The target is UvrABC system protein C from Thermotoga maritima.

Target sequence: MKEKIRKKILLAPEEPGVYIFKNKGVPIYIGKAKRLSNRLRSYLNPQTEKVFRIGEEADELETIVVMNEREAFILEANLIKKYRPKYAVRLKDTDF

Starting nanobody, numbered sequentially along the chain: DVQLQASGGGSVQAGGSLRLSCVASQNISSFKIMGWYRQVPGSQRERVALIYGDIPLYAGSVEGRFTISRDNAKNSIYLQMNNLKPEDSAVYYCRAQNDRNYWGQGTQVTVSS

Folding the sequences together gives this model.
């Protein structure tokens, strides 16, 4: 994991939001969190191969703070549909 | 430090239109997220419209009636509000985010039936 990403994870706010791991300007994973700080710290100690590979492949991390969990869910869904990141989970139409 | 100045609020009859403007004190190309939120007294601030890069996202209650736009040359975002309803009456706030989150002062919109 690149040091600038580790630093951004350590400074992540305790707020709901969406996070975007990128490689060379391309989103490779998009996720949401009730608390960005708690979710992103799991990438510092990866428990799965998927989490490890995302952290190793990424050269950039973006965070988007939102007002609540519902807003994070809607924003995540729209960004996944647009970018179709390499590690994305398929969304079902009935999940709205 | 970034300052956001919202304007364009006012009073209008139901079915009318208003255009809100938000001018930033610096180049808005650095913000990944910009948007409009609204609040009525006693409620939480709610998202009206958001733009991530060039992708607009609208609240369901305003979709088809409101249009968010971004003009990097004027350091501004806009909210065109058409077919206004009394339920749209609120204080409207603009927002911008990079590594930090910035809010403008509110502008009052009042829609009479």
């Amino acid at each position: 994991m690149k040091e600038k990403i580790r630093k951004k994870i350590l400074l992540a706010p305790e707020e709901p939001g969406v996070y975007i791991f990128k490689n060379k300007g391309v989103p490779i994973y998009i996720g949401k969190a009730k608390r960005l700080s708690n979710r992103l710290r799991s990438y510092l100690n990866p428990q799965t191969e998927k989490v490890f590979r995302i952290g190793e492949e990424a050269d950039e991390l973006e965070t988007i703070v939102v007002m609540n969990e519902r807003e994070a869910f809607i924003l995540e869904a729209n960004l996944i549909k647009k970018y179709r990141p390499k590690y994305a989970v398929r969304l079902k139409d009935t999940d709205f | 430090d970034v300052q956001l100045q919202a304007s364009g609020g006012g009073s209008v009859q139901a079915g009318g239109s208003l255009r809100l403007s938000c001018v930033a004190s610096q180049n808005i190309s650095s913000f990944k997220i910009m948007g409009w939120y609204r609040q009525v007294p006693g409620s939480q601030r709610e998202r009206v419209a958001l733009i991530y890069g060039d992708i607009p996202l609208y609240a369901g209650s305003v979709e088809g009636r409101f249009t968010i736009s971004r003009d990097n040359a004027k350091n501004s975002i806009y909210l065109q509000m058409n077919n206004l309803k009394p339920e749209d009456s609120a204080v409207y706030y603009c927002r911008a985010q990079n590594d930090r989150n910035y809010w403008g002062q509110g502008t009052q919109v009042t829609v009479s039936s």

None of these binders has been made or tested, so every structure and binding effect is a prediction.

Only variants predicted to improve binding are worth keeping. Does Q97L in the binder's CDR3 qualify? It doesn't; predicted binding goes down. Gln97 lies against the target's Ile64 and Val65 and hydrogen-bonds to the backbone of Thr63 and Val65. A leucine side chain cannot make those bonds, which may explain the loss, though the variant has no reliable pose.

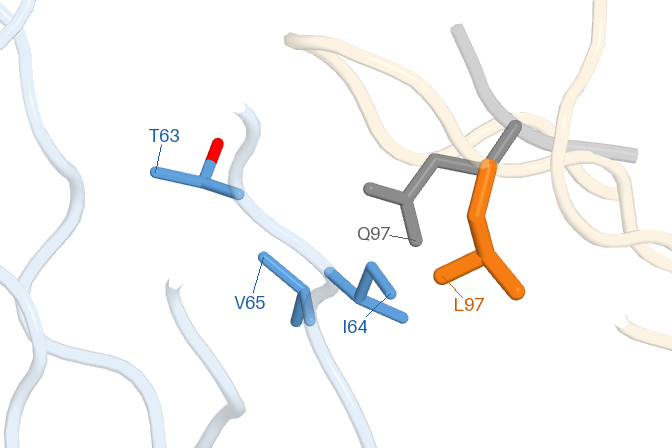
Q97L beside target Thr63, Ile64 and Val65, with the old side chain gray, the new one orange and target residues blue. Throughout, dashed lines are the polar contacts of just the one model drawn; the text follows the consensus of the predictions, so the two can differ.

Is L50D with L57V, both in CDR2, likely to harm binding? Yes, the pair is predicted to be harmful. Both leucines touch target Leu75, and Leu57 also reaches Asn78 on the same helix. The new contacts are uncertain, but either adding a charge or shortening a side chain could spoil this hydrophobic packing.

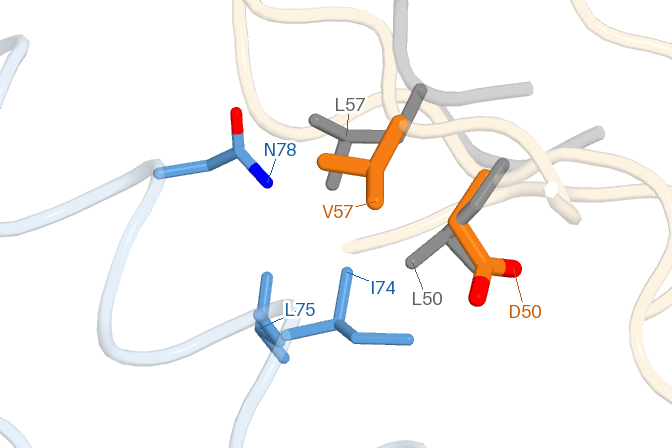
L50D and L57V near target Ile74, Leu75 and Asn78.

Does L57Q strengthen or weaken the complex? It weakens the modelled complex. Glutamine's placement is unclear, but its polar amide probably suits target Leu75 less well than leucine does.

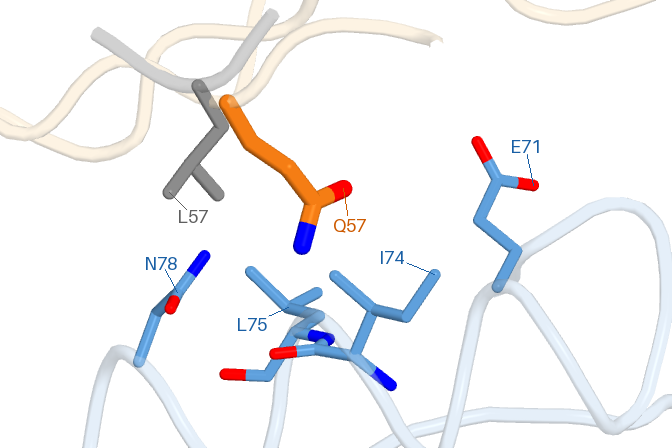
L57Q with target Glu71, Ile74, Leu75 and Asn78.

Does F31I with I55V qualify as an improvement? It does; predicted binding rises greatly, and this variant becomes the current lead. Position 31 in CDR1 has no stable target contact before or after. In CDR2, Ile55 rests on the target's Lys82 and Tyr83, whereas the smaller Val55 sits against Asn78, Leu79 and Lys82.

The binder also shifts: Leu50 now meets target Ile64, and Leu57 lies against target Val66, Glu71, Ile74 and Leu75, while framework Tyr37 leaves target Met67. Valine may let CDR2 settle better against the helix, but neither mutation is tried alone.

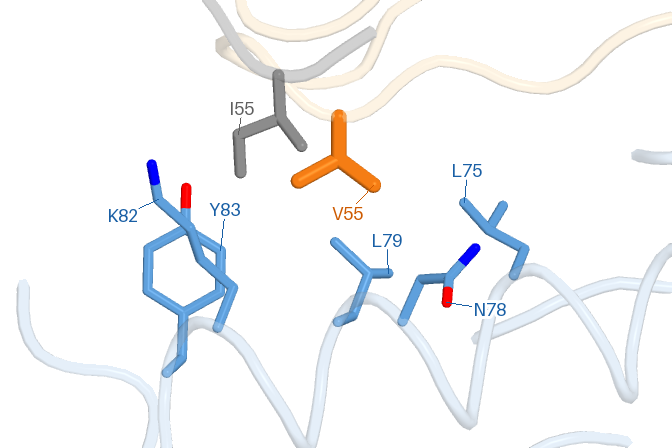
I55V among target Asn78, Leu79, Lys82 and Tyr83.

Is Y52G with L57I likely to hurt binding? Yes, a large loss is predicted. Tyr52 in CDR2 spans the target's strands (Ile20, Glu62, Ile64) and helix (Leu79, Tyr83), and hydrogen-bonds to Glu62. Glycine removes that whole side chain, while isoleucine changes the branching at 57. No dependable pose emerges, and either mutation could contribute.

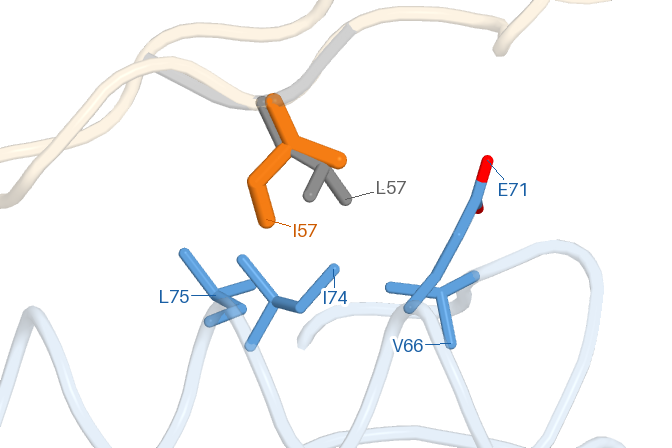
L57I, laid onto the earlier design's pose, with target Val66, Glu71, Ile74 and Leu75.

Does Y52T alone strengthen or weaken the complex? It is predicted to weaken it greatly. The binder cannot be placed with confidence, but threonine, despite keeping a hydroxyl, is probably too short to reach target Glu62 or replace the ring's packing.

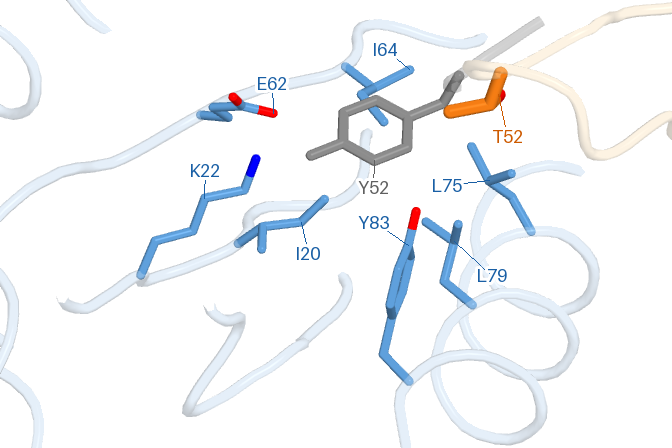
Y52T with target Ile20, Glu62, Ile64, Leu79 and Tyr83.

Would V55I with L57I earn a place on a budget reserved for better binders? No; predicted binding falls steeply. The pose shifts, Ile55 returns to target Lys82 and Tyr83, and Ile57 lies against target Leu75, Asn78 and Leu79. Binder Leu50 loses target Ile64, and binder Asp54 loses its salt bridge to target Lys82. Both mutations preserve hydrophobicity, which suggests that shape matters here too.

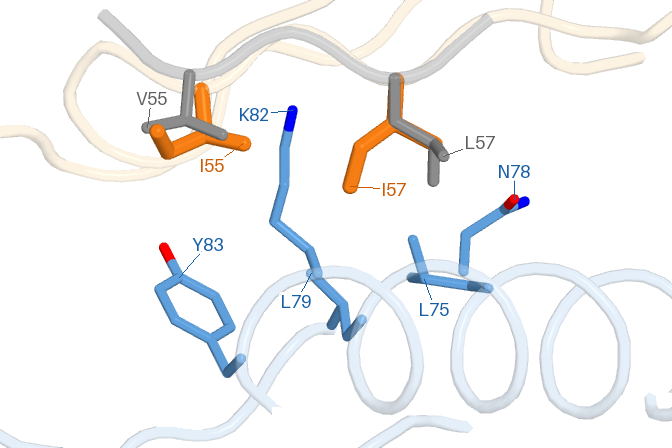
V55I and L57I near target Leu75, Asn78, Leu79, Lys82 and Tyr83, with the old binder laid onto the new pose.

Is L57Y likely to be harmful? Yes, it is predicted to be very harmful. Tyrosine gives up leucine's site at target Val66, Glu71, Ile74 and Leu75 for Asn78 and Leu79. As the binder moves, Leu50 loses target Ile64 and Tyr52 loses target Leu79. The ring may be too bulky for the old site, and contacts gained elsewhere apparently do not compensate.

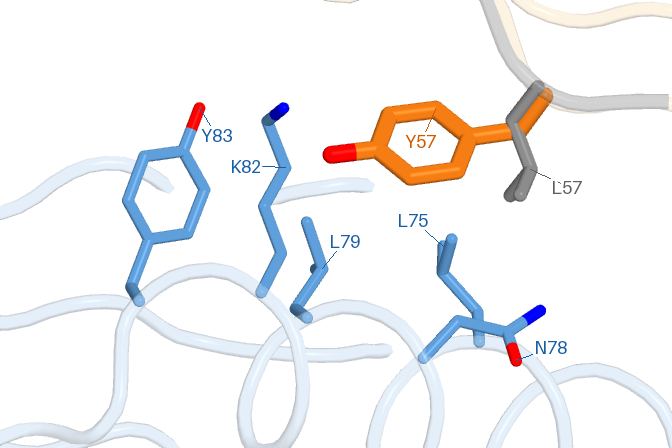
L57Y near target Leu75, Asn78 and Leu79, with the old binder laid onto the new pose.

Does N98D in CDR3 strengthen or weaken the complex? It strengthens the modelled complex and joins the current lead. Neither residue at 98 touches the target consistently. Elsewhere, framework Glu63 gains a salt bridge to target Arg70, and framework Arg47 loses contact with target Met67. The contacts offer no direct explanation for the mutation's effect.

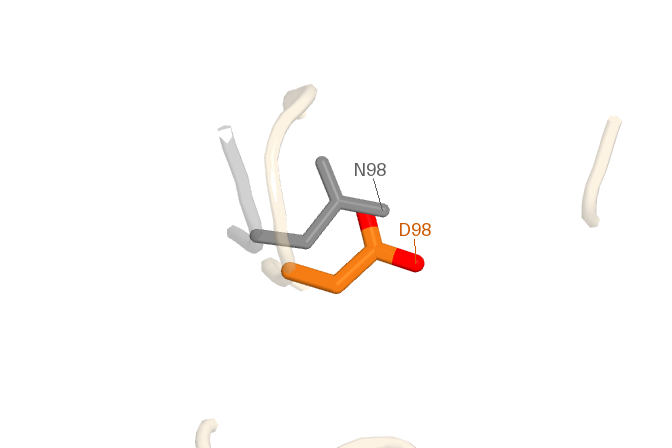
N98D, with no target residue close enough to be drawn.

If only stronger binders make the cut, does L50E? It doesn't; predicted binding drops sharply. Leu50 rests on target Ile64, and burying a carboxylate against that nonpolar strand residue would probably be costly, although there is no trustworthy pose to confirm it.

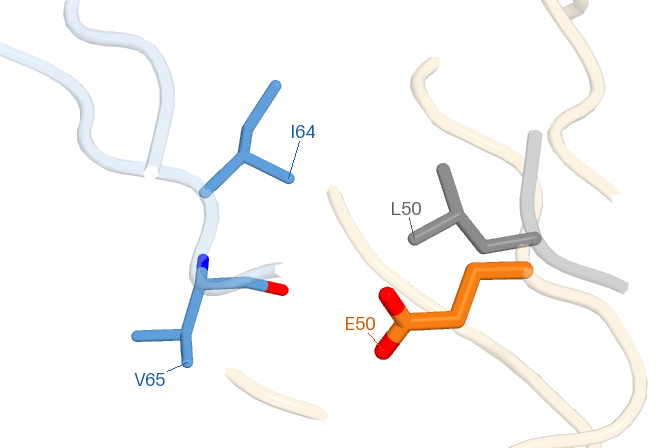
L50E beside target Ile64 and Val65.

Is K32N in CDR1 likely to harm binding? No, it is predicted to help, and the current lead takes it on. Lys32 touches target Glu62 but also brings its positive charge close to target Lys22. Neutral Asn32 hydrogen-bonds to Glu62, plausibly keeping a useful partner while relieving the repulsion.

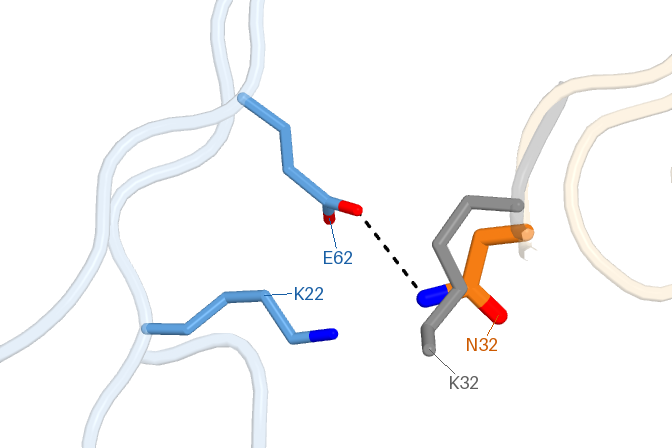
K32N with target Lys22 and Glu62.

Does Q97E tighten or loosen the complex? It does neither; predicted binding is about the same, so the current lead keeps Gln97. By now that glutamine only grazes target Thr63, as does glutamate. With the starting design's backbone hydrogen bonds already gone, there may be little to disturb.

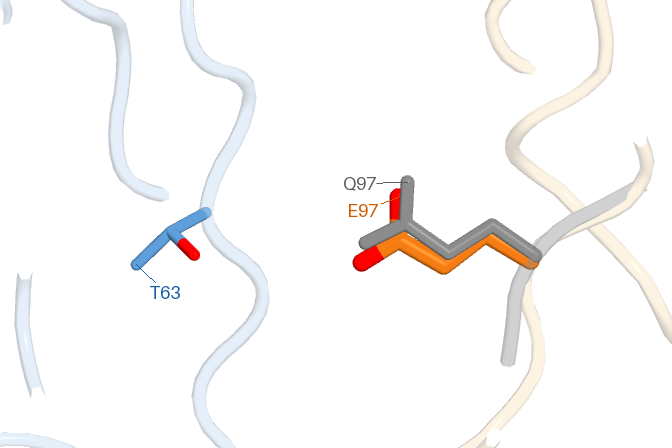
Q97E beside target Thr63.

Does L50T with D54N count as a gain in binding? No; predicted binding goes far down. Threonine offers target Ile64 less nonpolar surface than leucine, and asparagine lacks the charge that pairs Asp54 with target Lys82. The variant's pose is unresolved, and the two effects cannot be separated.

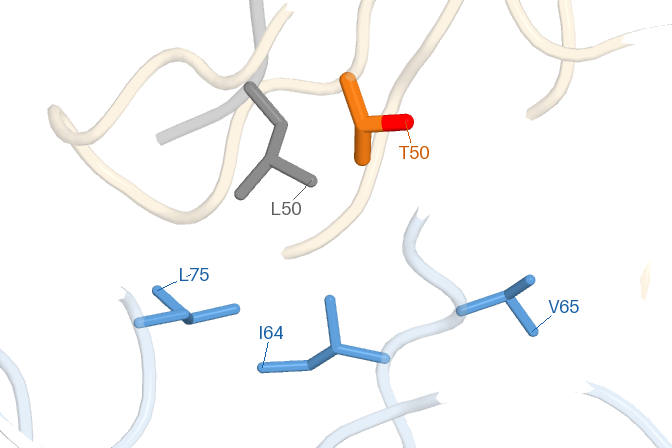
L50T near target Ile64, Val65 and Leu75.

Is V55G likely to damage binding? Yes, severe damage is predicted. Valine fits against target Asn78, Leu79 and Lys82, whereas glycine merely brushes Lys82. The binder shifts, bringing Tyr37 onto target Met67 and Glu71 but pulling Leu57 off target Val66, Glu71 and Ile74. Val55 therefore seems to help hold the rest of CDR2 in place.

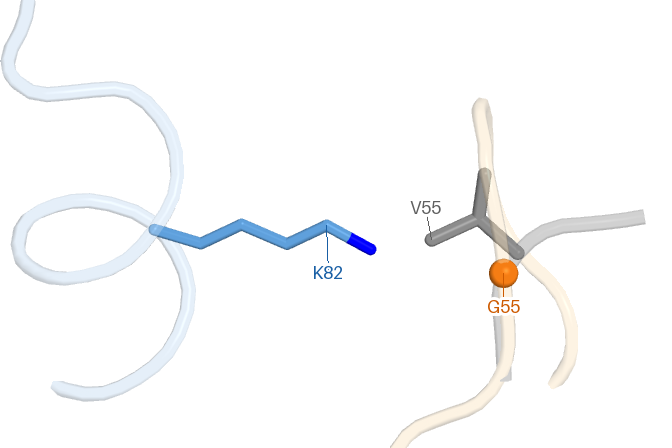
V55G beside target Lys82, with the old binder laid onto the new pose.

Does V55I with L57F strengthen or weaken the complex? The prediction is a weaker complex. Of valine's target partners, Ile55 keeps only Lys82, while Phe57 lies against target Leu75, Asn78 and Leu79. The shifted pose restores some starting contacts but breaks the salt bridge from binder Asp54 to Lys82. Extra bulk at either position could be responsible.

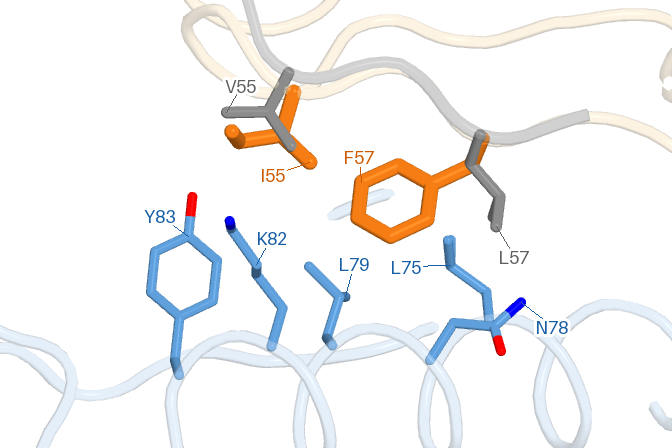
V55I and L57F near target Leu75, Asn78, Leu79 and Lys82, with the old binder laid onto the new pose.

Is I33T with V55N worth keeping if binding must improve? It isn't; predicted binding is much lower. Ile33 in CDR1 presses on target Ile64, which threonine hardly reaches. Asn55 keeps target Leu79 and Lys82 and adds a hydrogen bond to Tyr83, but loses Asn78, and binder Tyr52 loses its contact with Tyr83. New polar contacts seem a poor exchange for hydrophobic packing, though either mutation may dominate.

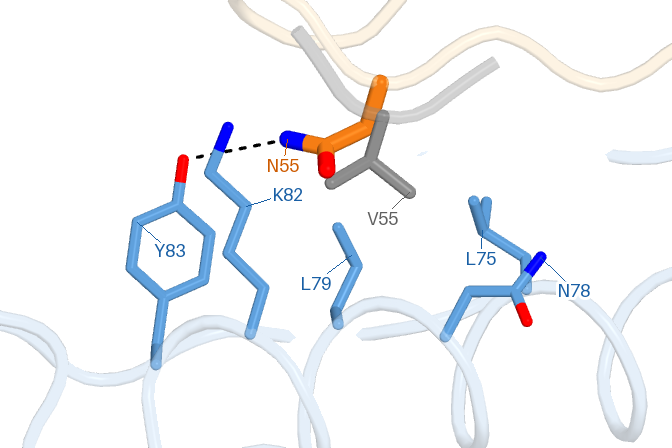
V55N among target Asn78, Leu79, Lys82 and Tyr83.

Is L57W likely to be harmful to binding? Yes, it is expected to be very harmful. No convincing pose is found, but tryptophan is probably too large for the space leucine fills among target Val66, Glu71, Ile74 and Leu75.

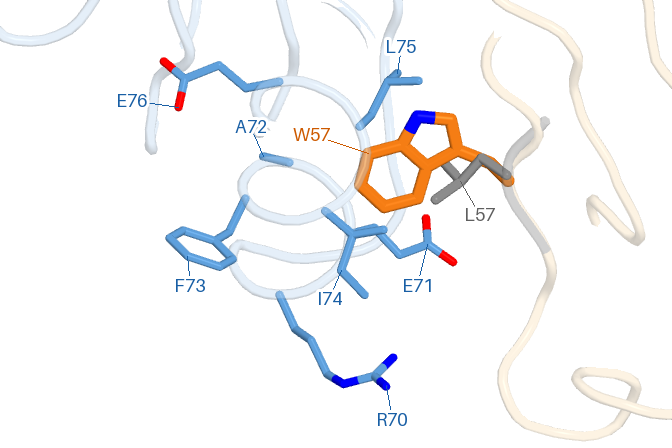
L57W, laid onto the earlier design's pose, with target Glu71, Ile74 and Leu75.

The best design overall carries F31I, K32N, I55V and N98D. Its interface is modelled with confidence, and it is predicted to bind far better than the starting nanobody.

Final sequence: DVQLQASGGGSVQAGGSLRLSCVASQNISSINIMGWYRQVPGSQRERVALIYGDVPLYAGSVEGRFTISRDNAKNSIYLQMNNLKPEDSAVYYCRAQDDRNYWGQGTQVTVSS

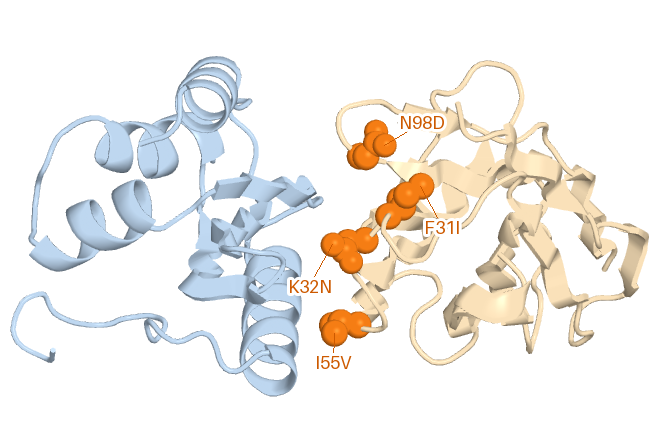
The whole final complex, with the target pale blue, the binder pale orange and side chains that differ from the start as orange spheres.

The predictions favor a binder whose CDR2 fits closely over the largely hydrophobic surface between the target's strands and helix. Tyr52 spans the two and hydrogen-bonds to target Glu62, while Leu50 and CDR1's Ile33 cover target Ile64. Along the helix, the favored pair is a compact valine at 55, against target Asn78, Leu79 and Lys82, and a leucine at 57, against target Glu71, Ile74, Leu75 and the loop residue Val66.

Around this core, they favor neutral asparagine over lysine at binder position 32, near target Lys22, and aspartate at 98 for reasons that remain unclear. Binder Arg47, Asp54 and Glu63 form salt bridges with target Glu71, Lys82 and Arg70, respectively, though no variant isolates their value, or that of Ile31. The predictions argue against charged or polar replacements in the hydrophobic core, removing the ring at 52 or the side chain at 55, and placing aromatic bulk at 57.